# Side-chain substitutions in a minibinder for a deazaflavin-dependent oxidoreductase

The target is a nitroreductase family deazaflavin-dependent oxidoreductase from a Chloroflexota bacterium.

Target sequence: MGPDVLITVRGRRSGLPRTTPVTICENEGRRGLIAPFGETNWARNLRAAGTATIGIGRRREQVRAVELGHDQAVAFIRDVLVPHARRSRFGRWFVRNIDRIDIDHPEEAAVGRPVFELFPLEPH

Starting binder sequence: MSEDDRHNVRAIDEHIGMLQEHMPPERAREPVRRLRELRRKVIEEGLTPDEFYQAVIEIMAGS

Here is the predicted structure of the unmutated complex.
């Protein structure tokens, strides 16, 4: 079992930081998050804040999060999520059975699932 | 049991099998224990796919 990713986002109502485990996907330098079951609190908070902190082990990184429109989300699933999932048997199994995302049909997979692409927050 | 609950139980059993196949028993002990606890909860109470997803990633984060 590999290390998990934590996302910390300011709560849109409380103003307080909220930390939750998430699965980040990565391929060819692109990274993102998907809310597999639709609008969740972290997805709503991330949309409102536009930024978050990603924790992997002891490393922390601030990111800018861009919510993708439908066509961009379809392309992201095809070009980032699917290759990421296919790099391992566990990854394929997890995406299909826990996330319940049909990686063979990215256009359908994008429907009702907020997708955010992540970029390093530019210091300078 | 709902269809989602049947799926979630099957997924737990597959996850446990993968842990026991690919890691030393002492490292698998705690996540397997937590997965069996979650399995019992799915059977006794039911969980939505989202609740199940959240529970699984929380177990993975604690491993």
């Amino acid at each position: 079992m590999g290390p998990d990713v934590l996302i910390t986002v300011r709560g849109r109502r409380s103003g307080l930081p909220r930390t939750t485990p998430v699965t980040i996907c990565e391929n060819e330098g692109r990274r993102g998050l998907i809310a597999p079951f639709g609008e969740t609190n972290w997805a709503r908070n991330l949309r409102a804040a536009g930024t978050a902190t990603i924790g992997i082990g002891r490393r922390r990184e601030q990111v800018r999060a861009v919510e993708l429109g439908h066509d961009q989300a379809v392309a992201f699933i095809r070009d980032v999520l699917v290759p990421h999932a296919r790099r391992s048997r566990f990854g394929r199994w997890f995406v299909r059975n826990i996330d319940r995302i049909d990686i063979d049909h990215p256009e359908e997979a994008a429907v009702g699932r907020p997708v955010f692409e992540l970029f390093p927050l530019e210091p300078h | 049991m709902s269809e989602d609950d049947r799926h979630n139980v099957r997924a737990i059993d597959e996850h446990i099998g993968m842990l026991q196949e690919h890691m030393p028993p002492e490292r698998a002990r705690e996540p397997v224990r937590r997965l069996r606890e979650l399995r019992r909860k799915v059977i006794e109470e039911g969980l939505t796919p989202d609740e199940f997803y959240q529970a699984v990633i929380e177990i993975m984060a604690g491993s």

All structures and changes in binding described here come from computation, not measurement.

Step 1. Problem: How does H15L+E58L, in the binder's first and third helices, compare with the starting design? Solution: It outperforms the start in silico and becomes the baseline. Leu15 lies against the target's Phe90 and Trp93, as histidine did, and a nonpolar side chain plausibly suits these rings better. Position 58 only grazes the target's Pro21 before and after. Binder Tyr53 also gains a hydrogen bond to the backbone of target Thr23, so the source of the benefit is uncertain.

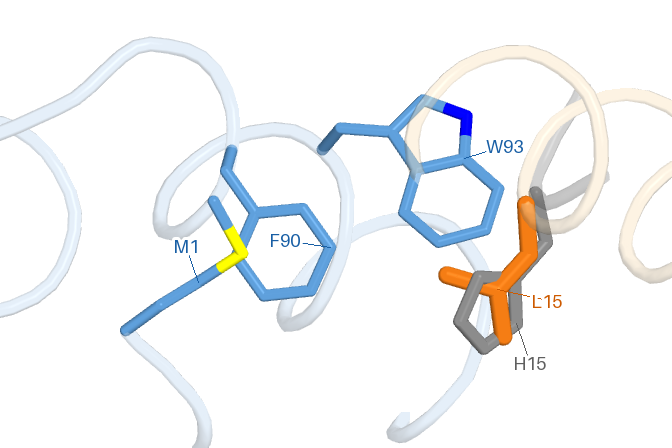
H15L with target Met1, Phe90 and Trp93, showing the old side chain in gray, the new one in orange and the target in blue. Throughout, dashed lines are the polar contacts of just the one model drawn; the discussion ignores those that don't recur across predictions.

Step 2. Problem: What does A11L+D50E do to the baseline? Solution: The pair is expected to reduce affinity and is dropped. In the first helix, Leu11 reaches beyond target Trp93 to Asn97; in the third, Glu50 reaches beyond target Phe37 to Thr40. However, binder Asp4 loses its salt bridge to target Arg100, and binder His7 its hydrogen bond to the Asn97 backbone. The bulkier leucine may displace the first helix.

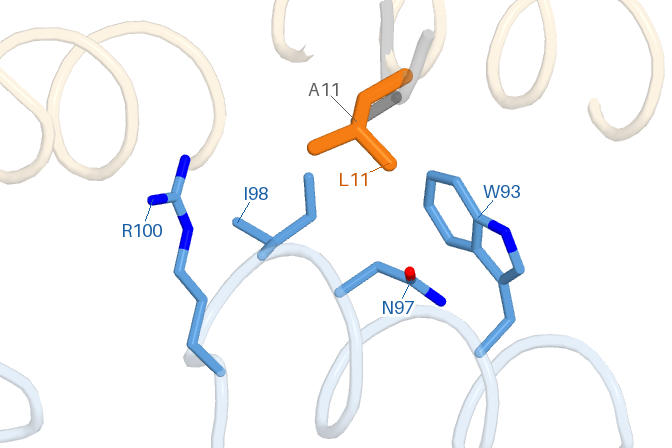
A11L with target Trp93, Asn97, Ile98 and Arg100.

Step 3. Problem: How does the first helix respond to H7F+L15I? Solution: The change is predicted to be strongly deleterious, and the baseline stands. Phe7 rests against target Asn97 and Arg100 but cannot make histidine's hydrogen bond to the backbone. Ile15 keeps target Trp93 and loses Phe90, while binder Glu14 loses its hydrogen bond to Trp93. Either substitution could be responsible.

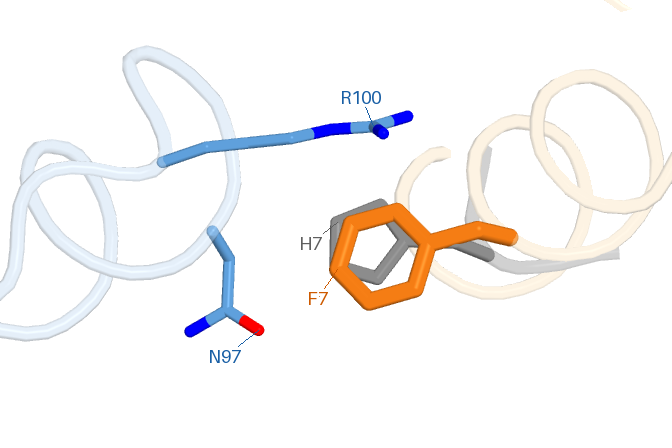
H7F with target Asn97 and Arg100.

Step 4. Problem: What follows from D4N+L58D? Solution: The predicted effect is neutral, so the baseline is unchanged. Near the binder's N-terminus, Asn4 replaces the salt bridge to target Arg100 with a hydrogen bond, suggesting that a neutral polar partner can suffice. Asp58, like leucine, only brushes target Pro21.

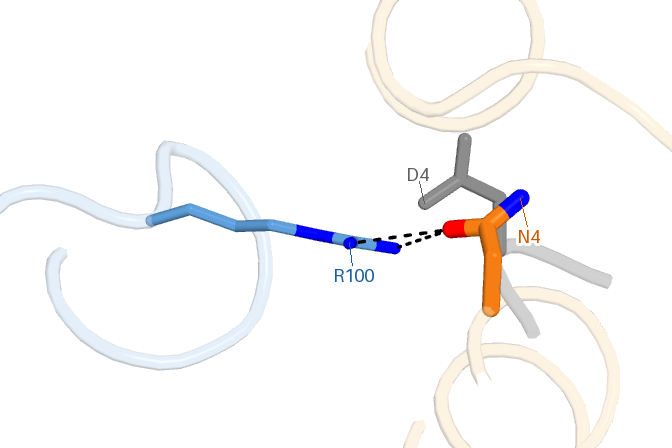
D4N with target Arg100.

Step 5. Problem: How does L15V+A61H fare? Solution: It underperforms by a wide margin in silico and is discarded. Val15 still meets target Phe90 and Trp93. Near the binder's C-terminus, Ala61 just reaches target Asp4, whereas His61 lies against target Gly2, Pro3 and Val5. The contacts do not explain the loss, though valine is shorter than leucine and less favorable in a helix.

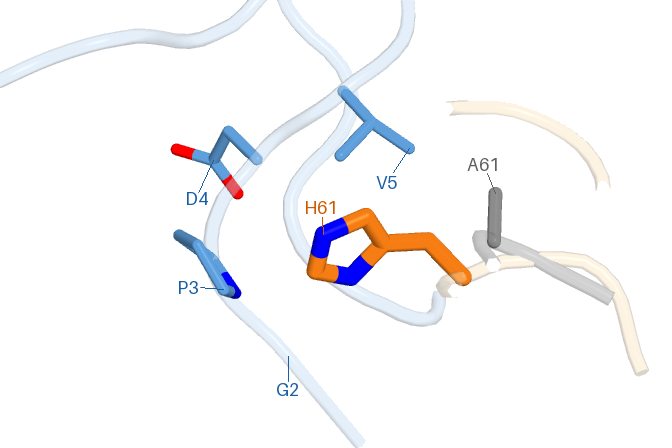
A61H with target Gly2, Pro3, Asp4 and Val5.

Step 6. Problem: What is the effect of A11V+P49T? Solution: A large reduction in affinity is expected, and neither substitution is kept. Val11 adds target Ile98 to alanine's contact with Trp93. Thr49, at the start of the third helix, retains proline's contacts with target Phe37 and Arg100. With no contact lost, the cause is unclear; both new residues branch at the beta carbon, which may strain the local backbone.

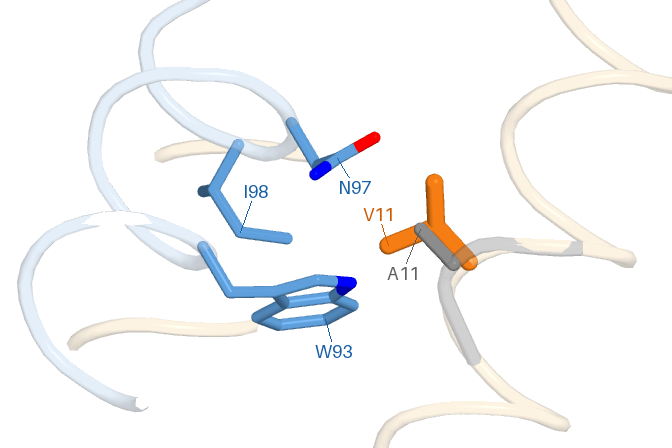
A11V with target Trp93, Asn97 and Ile98.

Step 7. Problem: How does E14L+I57R compare with the baseline? Solution: It is predicted to be highly deleterious and is set aside. Leu14 touches target Trp93 but gives up glutamate's hydrogen bond to it. In the third helix, Arg57 forms salt bridges with target Asp4 and Asp99 and a hydrogen bond with Thr23, but loses isoleucine's contact with Val22. The new bonds may not repay the cost of placing a charge beside target Pro21 and Phe94.

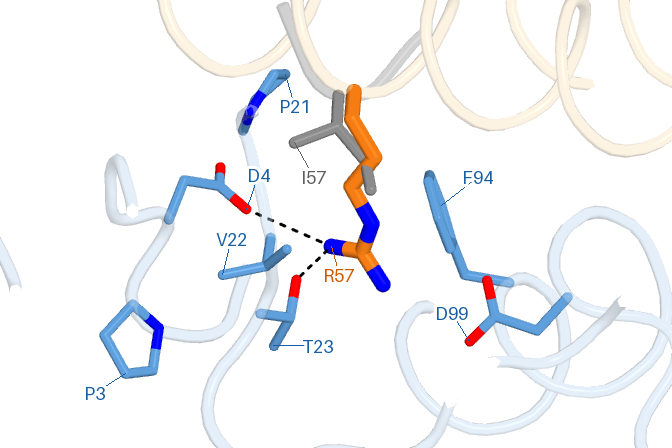
I57R with target Asp4, Pro21, Val22, Thr23, Phe94 and Asp99.

Step 8. Problem: What happens with L15A+F52S? Solution: The design greatly underperforms in silico, leaving the baseline in place. Ala15 reaches target Trp93 but no longer Phe90. In the third helix, Phe52 leans on target Ile98, whereas Ser52 has no lasting contact. Shrinking both side chains probably leaves hydrophobic target surface poorly covered.

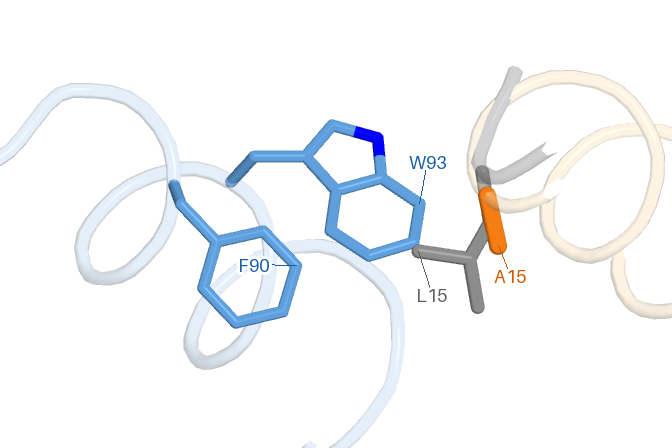
L15A with target Phe90 and Trp93.

Step 9. Problem: How does the third helix take P49K+V56T? Solution: Affinity is expected to stay about the same, and the pair is not adopted. Lys49 keeps proline's contacts with target Phe37 and Arg100, despite bringing a positive charge near that arginine. Thr56 resembles valine in shape, which may be why it still fits against target Phe94 and Ile98.

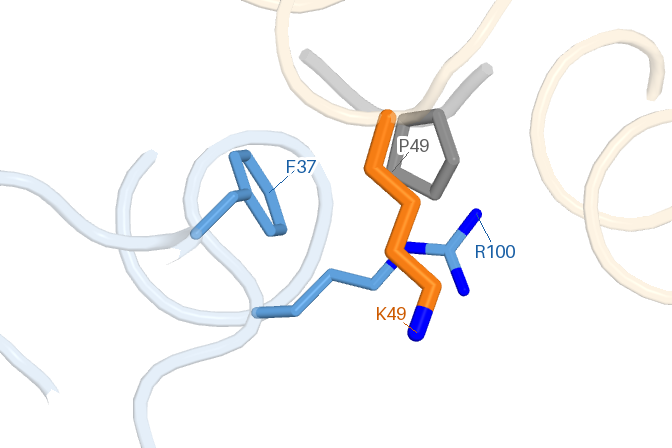
P49K with target Phe37 and Arg100.

Step 10. Problem: What does Y53G+A61Q do? Solution: It is predicted to be deleterious, so the baseline holds. Tyr53, midway along the third helix, hydrogen-bonds to the target's Thr23 backbone and contacts Pro36, Phe37, Ile98 and Asp99. Glycine retains only a faint touch on Ile98 and may also loosen the helix. Gln61 sits more firmly on target Asp4 than alanine does, apparently without compensating.

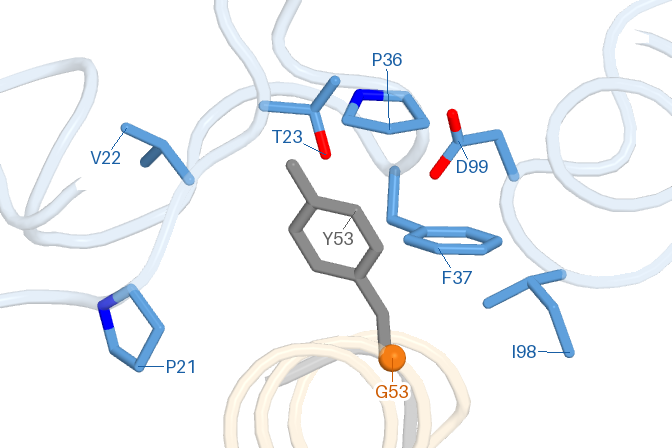
Y53G with target Thr23, Pro36, Phe37, Ile98 and Asp99.

Step 11. Problem: What is the result of D50T+V56S? Solution: This variant underperforms in silico and is not retained. Asp50 rests on target Phe37, but Thr50 only skims Phe37 and Thr40. Ser56 likewise loses most of valine's contact with target Phe94 and Ile98. Looser packing at either site could account for the decline.

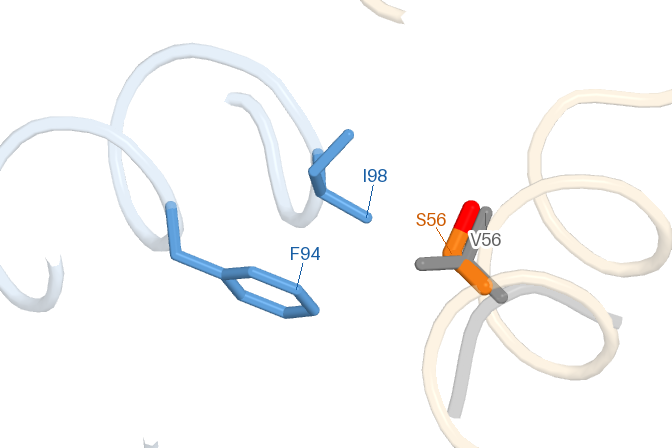
V56S with target Phe94 and Ile98.

Step 12. Problem: Where does F52Q+A61M stand against the baseline? Solution: It is predicted to be neutral, and the baseline remains. Gln52 has much less contact with target Ile98 than phenylalanine, while Met61 extends across target Asp4, Val5 and Leu6. A loss and a gain may cancel, or neither position may matter much here.

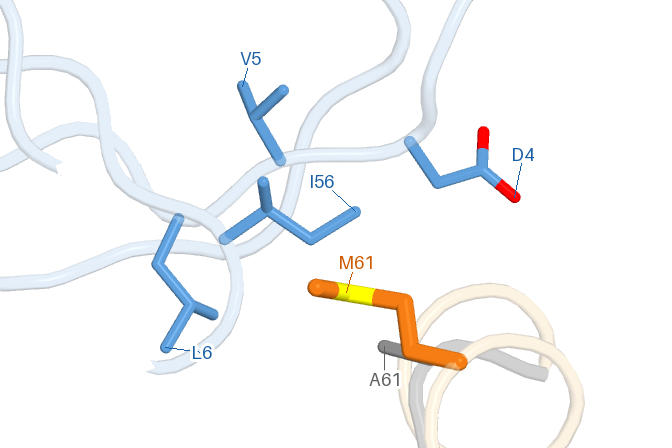
A61M with target Asp4, Val5, Leu6 and Ile56.

Step 13. Problem: How does D50L+Y53I perform? Solution: It is expected to reduce affinity sharply and is dropped. Leu50 touches target Thr40 in place of Phe37. Ile53 keeps target Phe37, Ile98 and Asp99 but loses Pro36 and the hydrogen bond to Thr23. Purely nonpolar side chains may be a poor match for a patch that includes two threonines and an aspartate.

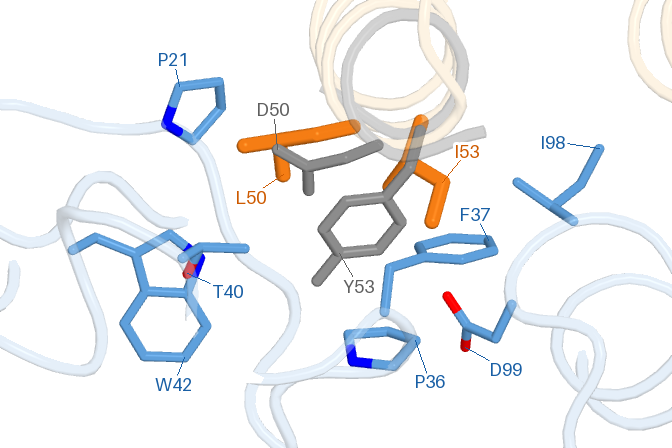
Y53I and D50L with target Pro36, Phe37, Thr40, Trp42, Ile98 and Asp99.

Step 14. Problem: How does D50E+Y53K perform? Solution: It is expected to enhance affinity and becomes the baseline. Glu50, longer than aspartate, contacts target Phe37 and Thr40 and hydrogen-bonds to Trp42. Lys53 lays its chain along target Phe37 and Ile98, hydrogen-bonds to Thr23 and adds a salt bridge to Asp99. These bonds seem to outweigh the reduced packing of binder Val56 and Ile57 on target Phe94. D50E also appears in step 2, without the Trp42 bond, so its value may depend on its neighbors.

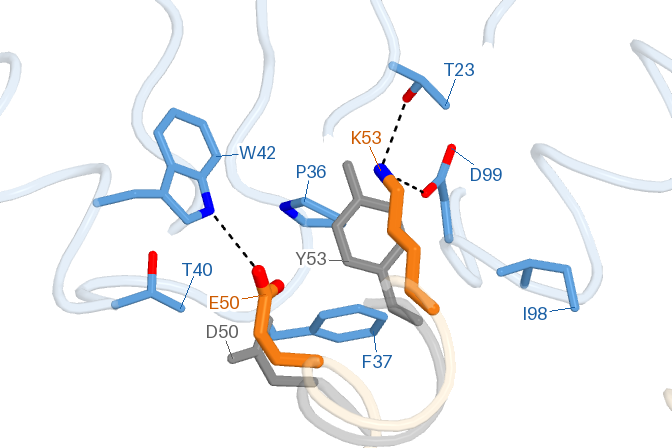
Y53K and D50E with target Thr23, Phe37, Thr40, Trp42, Ile98 and Asp99.

Step 15. Problem: What does E14L+L15A do to this baseline? Solution: The combination is predicted to be deleterious and is not carried forward. Both residues still touch target Trp93, but Leu14 lacks the hydrogen bond and Ala15 falls short of Phe90, as in steps 7 and 8. New hydrogen bonds from binder Ala11 to Trp93 and binder His22 to target Arg89 do not appear to make up the difference.

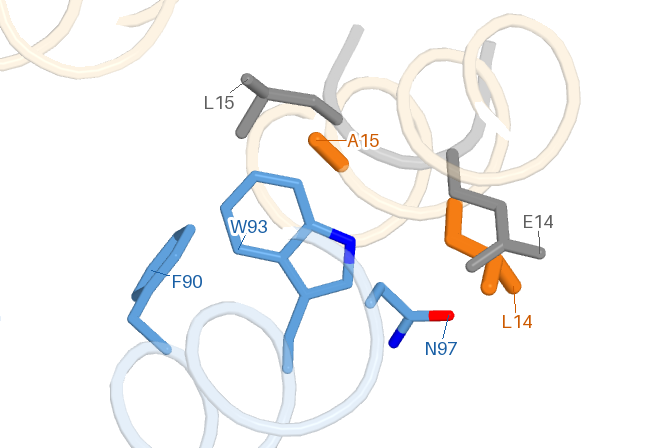
E14L and L15A with target Phe90, Trp93 and Asn97.

Step 16. Problem: What comes of A11F+E14M? Solution: In silico, it underperforms severely, and the baseline is kept. Phe11 spreads from target Trp93 to Asn97 and Ile98, while Met14 touches Trp93 without glutamate's hydrogen bond. Binder Lys53 also loses its bond to target Thr23, suggesting that the large ring may shift the whole binder.

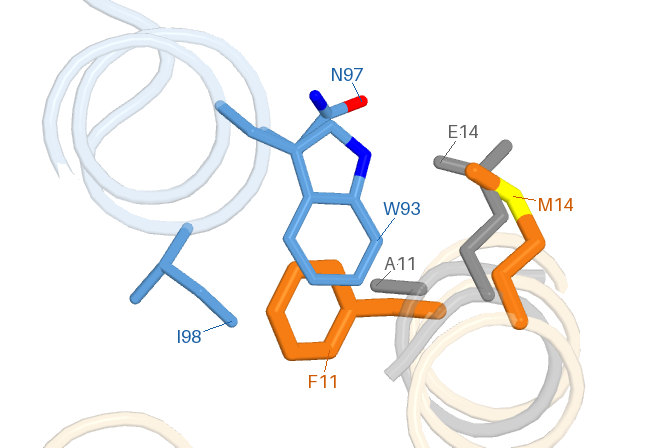
A11F and E14M with target Trp93, Asn97 and Ile98.

Step 17. Problem: What is the effect of E50D+V56F? Solution: Lower affinity is expected, so the baseline stays. Asp50 keeps target Phe37 and Thr40 but loses the hydrogen bond to Trp42. Val56 only grazes target Phe94, whereas Phe56 presses on Trp93, Phe94 and Ile98. It may crowd its neighbors, since binder Glu14 stops packing against Trp93 and binder Phe52 against Ile98.

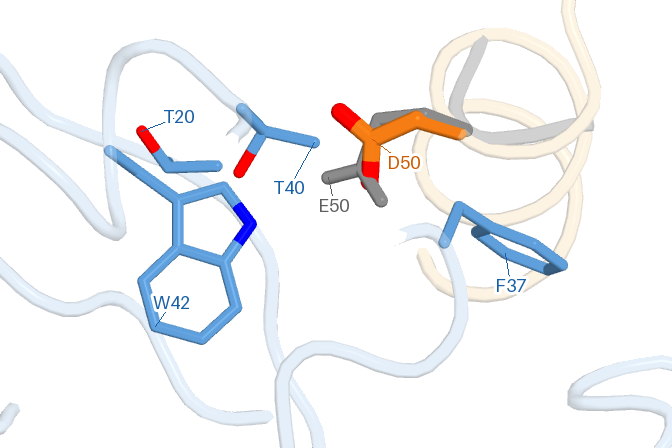
E50D with target Thr20, Phe37, Thr40 and Trp42.

The best design comes from step 14 and carries H15L+D50E+Y53K+E58L. It far outperforms the starting design in silico, and its interface is predicted with confidence.

Final binder sequence: MSEDDRHNVRAIDELIGMLQEHMPPERAREPVRRLRELRRKVIEEGLTPEEFKQAVILIMAGS

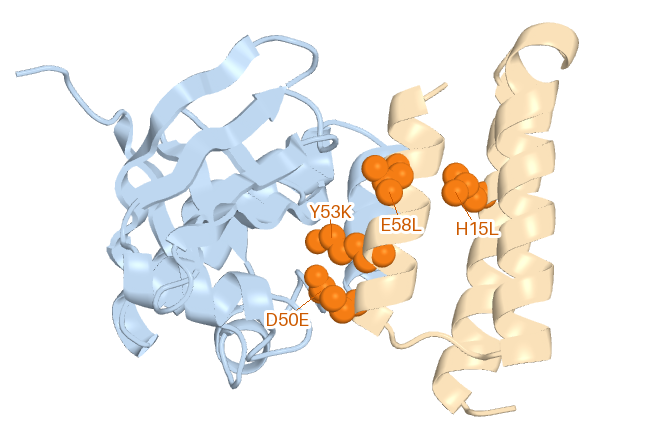
The final complex, with the target in pale blue, the binder in pale orange and side chains that differ from the start as orange spheres.

The predictions favor a binder whose first and third helices combine close packing with well-placed polar bonds, although paired substitutions leave each position's share uncertain. On the first helix, they favor leucine at 15 against target Phe90 and Trp93, glutamate at 14 bonded to Trp93, and a small alanine at 11. His7 bonds to the target's Asn97 backbone, while polar residues at binder positions 4 and 8 engage target Arg100.

On the third helix, they favor glutamate at 50 reaching target Trp42, lysine at 53 linking target Thr23 and Asp99, and isoleucine at 57 over target Pro21 and Val22. Position 56 suits a side chain of about valine's size, while 49, 52, 58 and 61 each tolerate at least one alternative. The predictions argue against enlarging 11, shortening or beta-branching 15, placing arginine at 57, and giving up the hydrogen-bonding side chains at 7, 14, 50 and 53, even when the replacement touches more of the target.